Side-chain substitutions in a minibinder against a probable 6-oxopurine nucleoside phosphorylase

The target is a probable 6-oxopurine nucleoside phosphorylase from Actinomycetota, or possibly one domain of it: MSPVLGLITGSGFDDLSDLDEVSDDVIATPFGDVPVASGLLDGTPVLILRRHGAGHAVPPHRIDYRANVQAIRDAGATMVVATAVSGAIDPALPLGSLVLIDQFIDATRGRSDTYFNDEVHHTDMTDPYDPGLRQVLREAAVQTGVTVIDGGTYVCTNGPRFETPAEIAMYRNAGATLVGMTGYPEVALARELDLPYASVGVVSNAAAGANKEPLGLDDIRTVMASAGPQVRLLLAATAARLA

The starting binder is a minibinder of 68 residues: LKEAMKGMTAKQQIQFAVMVRNTAEDESAETFQAIADHVRSPGFDEKFRKVRAKPAEAYKFLFRDHLQ

The site lies in the N-terminal part of the target. Its strands supply the nonpolar residues Val4, Val26, Ile27, Leu40, Pro45, Val46 and Leu47, along with Ser23, Asp25, Ser38 and Gly39. Asp74 and Ala75 are helical, while Met1, Ser2, Glu21, Gly76 and Thr78 lie in loops. The surface thus mixes hydrophobic, small polar and acidic groups.

All structures and outcomes here are computed, so each verdict comes from a prediction and none from an experiment. Each trial makes a substitution in the best binder so far, called the incumbent, and is judged against it.

1. Val20Ile, in the binder's first helix, underperforms the starting design in silico. Isoleucine keeps the branched, nonpolar character of valine and adds one carbon. Neither version is placed on the target with confidence, so no contact can explain the loss, and valine stays.

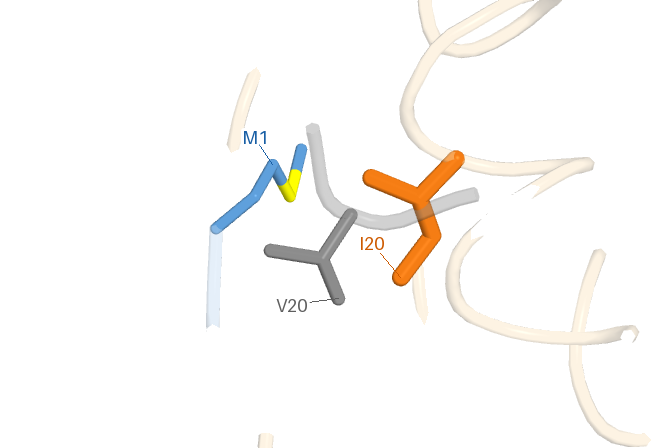
Val20Ile is shown near target Met1, with the old side chain in gray, the new one in orange and the target in blue, as in all the close-ups. The close-ups each come from a single predicted structure, whose polar contacts are dashed; the text follows the consensus of the predictions, so the two can differ.

2. Arg52Leu, in a binder loop, underperforms in silico. A long, positively charged side chain gives way to a shorter hydrophobic one that cannot form salt bridges. With no reliable docking before or after, the result cannot be tied to a particular target residue. The binder keeps Arg52.

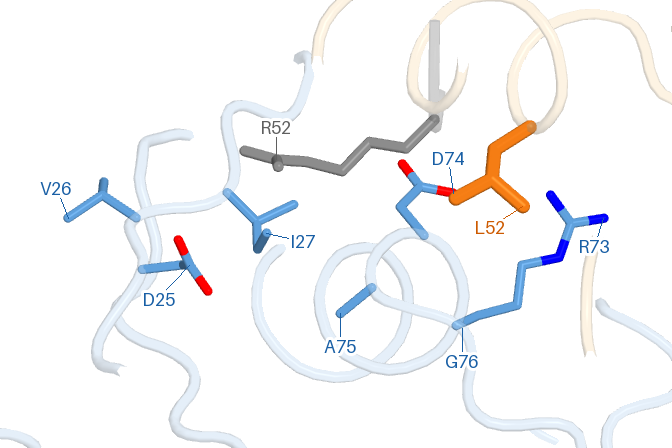
Arg52Leu is shown with target residues including Asp25, Val26, Ile27 and Asp74.

3. With Ala10Pro in the first helix, the variant underperforms the incumbent in silico. Proline restricts the backbone and removes its amide hydrogen, and either effect could matter here. That is only an inference, since the position of both binders on the target is uncertain. Alanine is retained.

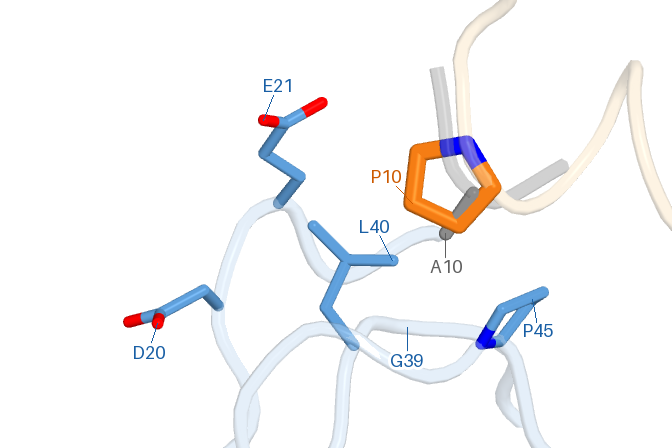
Ala10Pro is shown with target Asp20, Glu21, Gly39, Leu40 and Pro45.

4. Arg21Pro, further along the same helix, underperforms in silico. The substitution removes a positive charge and introduces a residue that tends to disrupt helices. Neither design yields a trustworthy complex, and this trial alone cannot separate the two effects. The incumbent is unchanged.

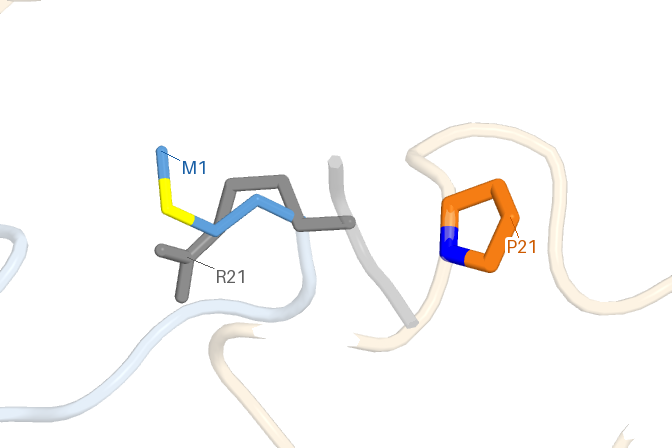
Arg21Pro is shown near target Met1, with the old binder superimposed on the new pose.

5. Arg21Leu changes the same position and underperforms in silico. Leucine is comfortable in a helix, so the two results together suggest that losing arginine is a cost in itself. The modelled placement is still too uncertain to identify a partner on the target, and Arg21 stays.

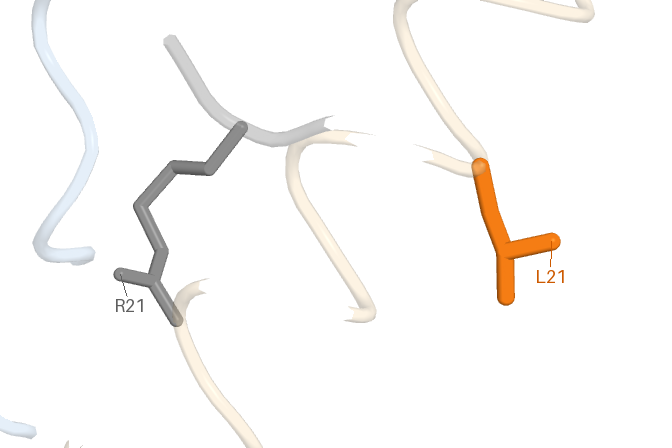
Arg21Leu is shown with the old binder superimposed on the new pose and no target residue near enough to draw.

6. Ala10Glu, in the first helix, yields a variant that underperforms in silico. Glutamate adds length and negative charge where there was only a methyl group. Alanine is now preferred to two very different replacements, perhaps because it is small, although there are no dependable contacts to confirm this. The starting design remains the incumbent.

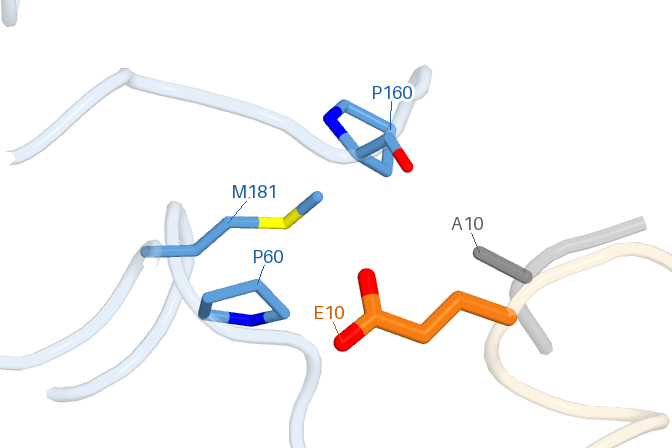
Ala10Glu is shown with target Pro60, Pro160 and Met181, with the old binder superimposed on the new pose.

7. Leu1Met, in the loop at the binder's N-terminus, outperforms the incumbent in silico by a wide margin. The binder now takes up a confidently predicted position on the target, in which its Met1 just grazes target Ser2. Methionine is unbranched and more flexible than leucine, which may make it easier to accommodate, but so light a contact does not explain so large a gain. Leu1Met is carried forward.

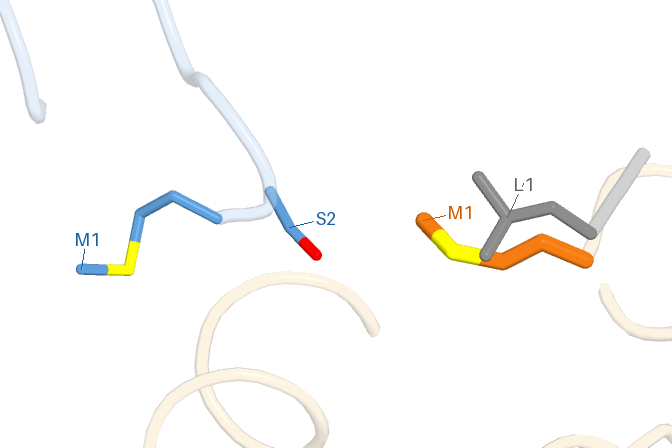
The binder's Leu1Met is shown with target Met1 and Ser2.

8. Lys11Asn, in the first helix, underperforms the new incumbent in silico. Both lysine and asparagine rest against target Ser23. Elsewhere, binder Arg49 gains hydrogen bonds to target Ser23 and the backbone of Asp24, and it settles against Asp25, yet these additions do not rescue the variant. Lysine's reach or positive charge may better suit a site with acidic residues, and it is kept.

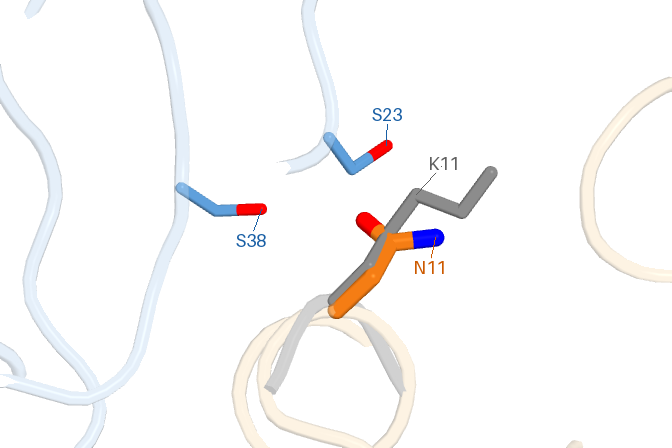
Lys11Asn is shown with target Ser23 and Ser38.

9. The loop substitution Arg52Lys underperforms severely in silico. In the incumbent, Arg52 forms a salt bridge with target Asp25 and lies against target Ile27 and Asp74. Lysine in its place holds no lasting contact, and the binder shifts, with its Lys11 now pairing with Asp25. Positive charge alone is apparently insufficient at position 52. Arginine's longer reach and flat guanidinium group probably let it pair and pack at once, and it stays.

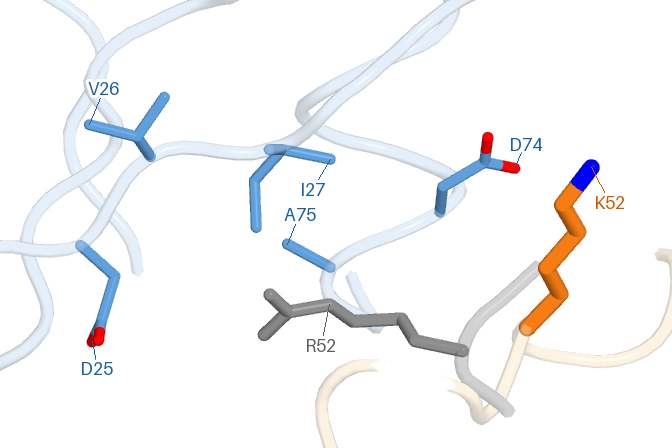
Arg52Lys is shown with target Asp25, Val26, Ile27, Asp74 and Ala75.

10. Thr9Ser, in the loop just before the first helix, roughly matches the incumbent in silico. Serine keeps the hydroxyl and drops a methyl group, and either residue only brushes target Glu21. Binder Ala53 loses its packing against target Asp74 at no evident cost. The threonine methyl seems to matter little, but without a gain the incumbent keeps Thr9.

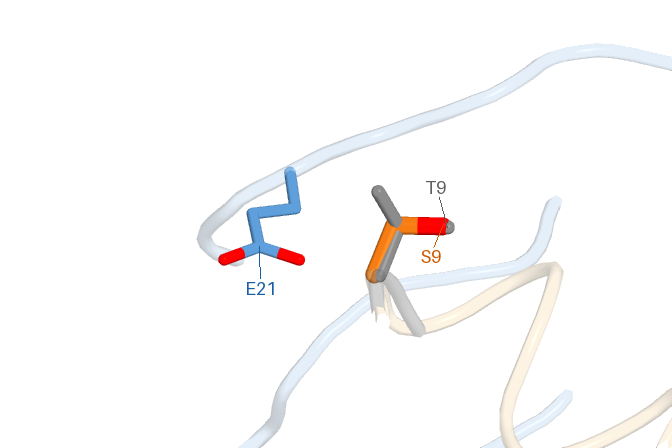
Thr9Ser is shown with target Glu21.

11. Ala53Gly, in the loop beside binder Arg52, outperforms the incumbent in silico. Alanine sits against target Asp74, whereas glycine hardly reaches it, so the improvement comes with less direct contact. Glycine permits backbone angles that alanine disfavors, and it may let the loop present Arg52 more comfortably. Ala53Gly joins Leu1Met in the incumbent.

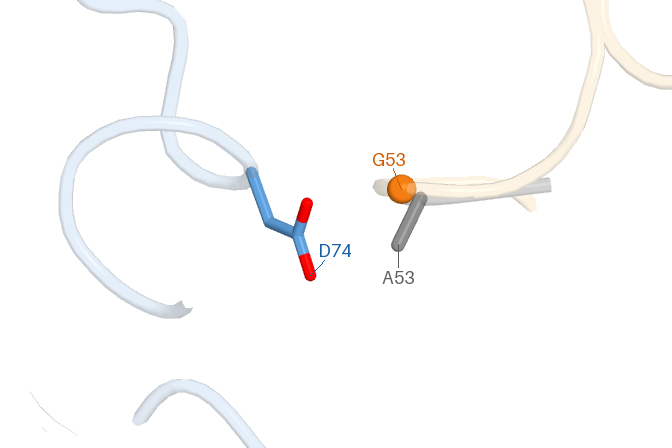
Ala53Gly is shown with target Asp74.

12. Arg21Leu, now made in the first helix of this incumbent, underperforms by a large margin in silico. Arg21 hydrogen-bonds to the backbone of target Ser2 and Gly76 and leans on target Met1 and Thr78. A leucine side chain cannot make those hydrogen bonds, and the variant no longer docks with confidence. The direction agrees with trial 5, and the contacts now suggest why a long hydrogen-bond donor suits this position. Arginine is retained.

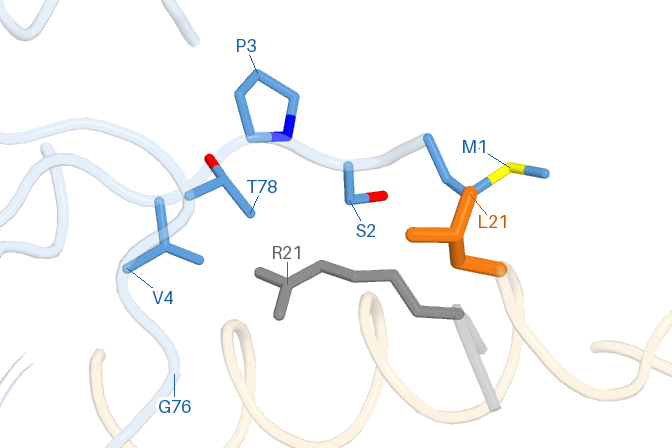
Arg21Leu is shown with target residues including Met1, Ser2, Gly76 and Thr78, with the variant superimposed on the earlier design's pose.

13. With Phe61Ala in the fourth helix, the binder outperforms the incumbent in silico. Neither residue makes a persistent contact with the target. Elsewhere, binder Arg52 gains a hydrogen bond to the backbone of target Val26, while binder Arg21 loses its packing against target Met1. The benefit is presumably indirect, as removing a bulky ring may adjust how the binder's helices sit together. Phe61Ala is carried forward.

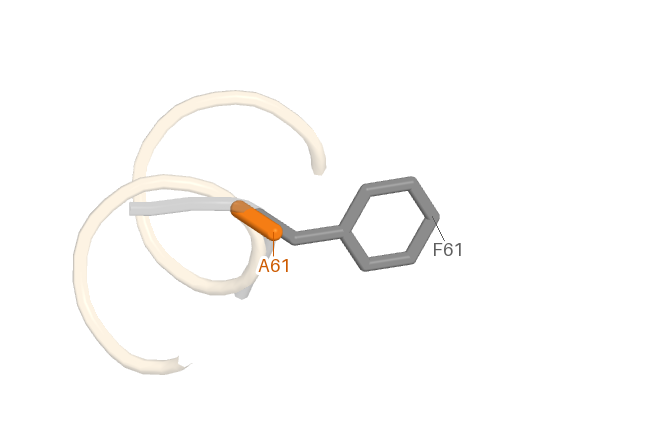
Phe61Ala is shown with no target residue near enough to draw.

14. Arg49Lys, in the third helix, underperforms in silico. Arginine only skims target Asp25, whereas lysine forms a salt bridge with it. That aspartate already pairs with binder Arg52, so a second cation close by may compete for it, though the contacts do not establish this. An added salt bridge need not improve a design, and Arg49 stays.

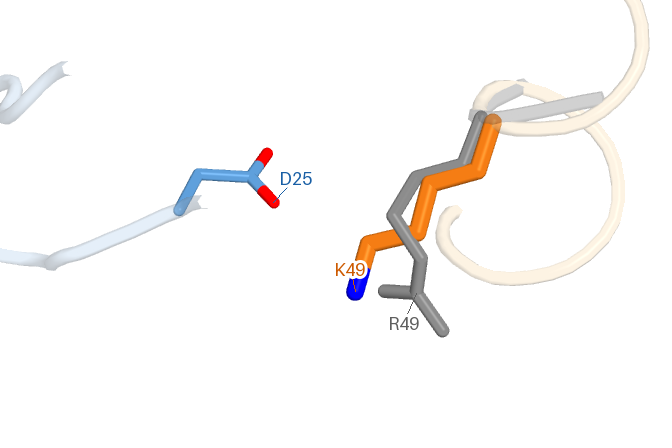
Arg49Lys is shown with target Asp25.

15. Arg52Leu, made in the loop that now carries Gly53, underperforms heavily in silico. The incumbent's arginine pairs with target Asp25, hydrogen-bonds to the Val26 backbone and lies against Ile27 and Asp74. Leucine could in principle offer a nonpolar surface to Ile27, but its side chain can make no polar bonds. The variant has no reliable placement on the target and is set aside.

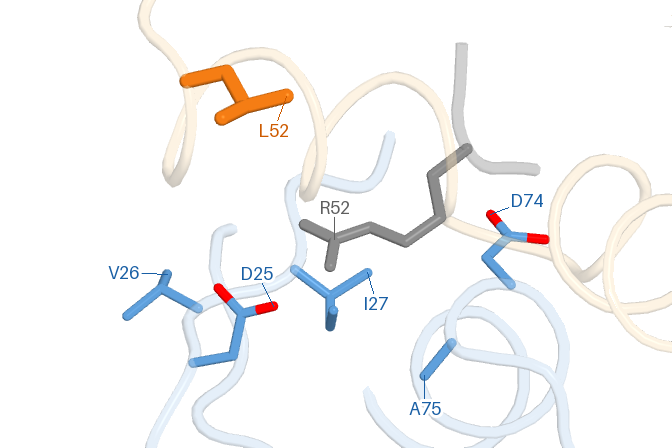
Arg52Leu is shown with target Asp25, Val26, Ile27, Asp74 and Ala75, with the variant superimposed on the earlier design's pose.

16. Arg52Met, at the same loop position, greatly underperforms the incumbent in silico. Methionine resembles the long, flexible stem of arginine but has no charged tip for target Asp25, and the predicted complex again becomes uncertain. Lysine offers charge, leucine hydrophobic bulk and methionine flexible length, yet none replaces arginine. The likely requirement is the guanidinium group itself, and Arg52 is kept.

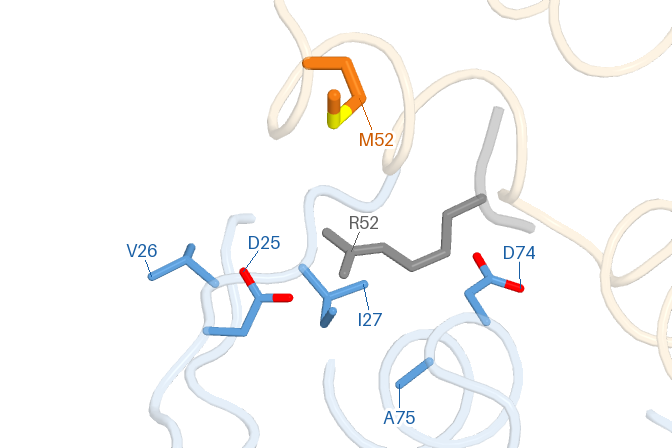
Arg52Met is shown beside target Asp25, Val26, Ile27, Asp74 and Ala75, with the variant overlaid on the earlier design's pose.

The best design overall is the incumbent from trial 13, Leu1Met/Ala53Gly/Phe61Ala. It far outperforms the start in silico, and its interface is predicted with confidence.

Its sequence is: MKEAMKGMTAKQQIQFAVMVRNTAEDESAETFQAIADHVRSPGFDEKFRKVRGKPAEAYKALFRDHLQ

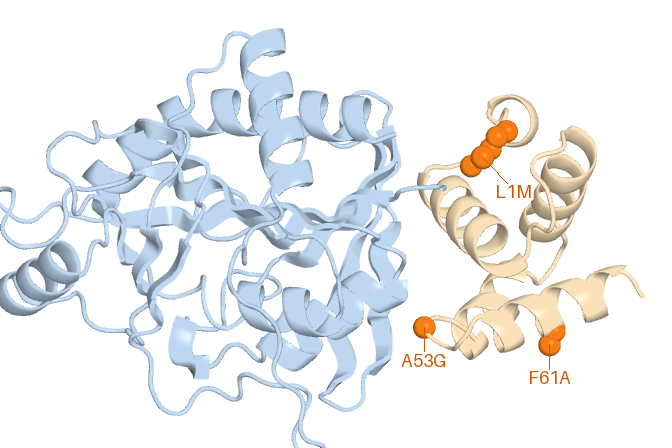
The whole final complex is shown with the target in pale blue, the binder in pale orange and the side chains that differ from the start as orange spheres.

Against this target, the predictions favor a binder anchored by two arginines. Binder Arg52 reaches from a loop to pair with target Asp25, bond to the Val26 backbone and rest against Ile27 and Asp74. Binder Arg21 reaches from the first helix to the backbone of target Ser2 and Gly76 and lies against Thr78. Every replacement tried at either position underperforms, including the charge-preserving lysine at 52.

The first helix supplies most of the remaining modelled interface. Binder Ala10 fits against target Gly39 and Leu40 while its backbone hydrogen-bonds to Glu21, and this small residue is favored over proline or glutamate. Binder Lys11 meets target Ser23 and is favored over asparagine. Binder Gln13 rests on target Pro45, and binder Ile14 covers the hydrophobic patch of Val4, Pro45 and Leu47, although no trial tests either position.

Around these contacts, the predictions favor a flexible methionine at binder position 1, which packs against target Ser2 in the final model, along with glycine at 53 and alanine in place of phenylalanine at 61. Threonine and serine serve about equally at 9. They disfavor enlarging Val20 to isoleucine and exchanging Arg49 for lysine, even though that lysine adds a salt bridge.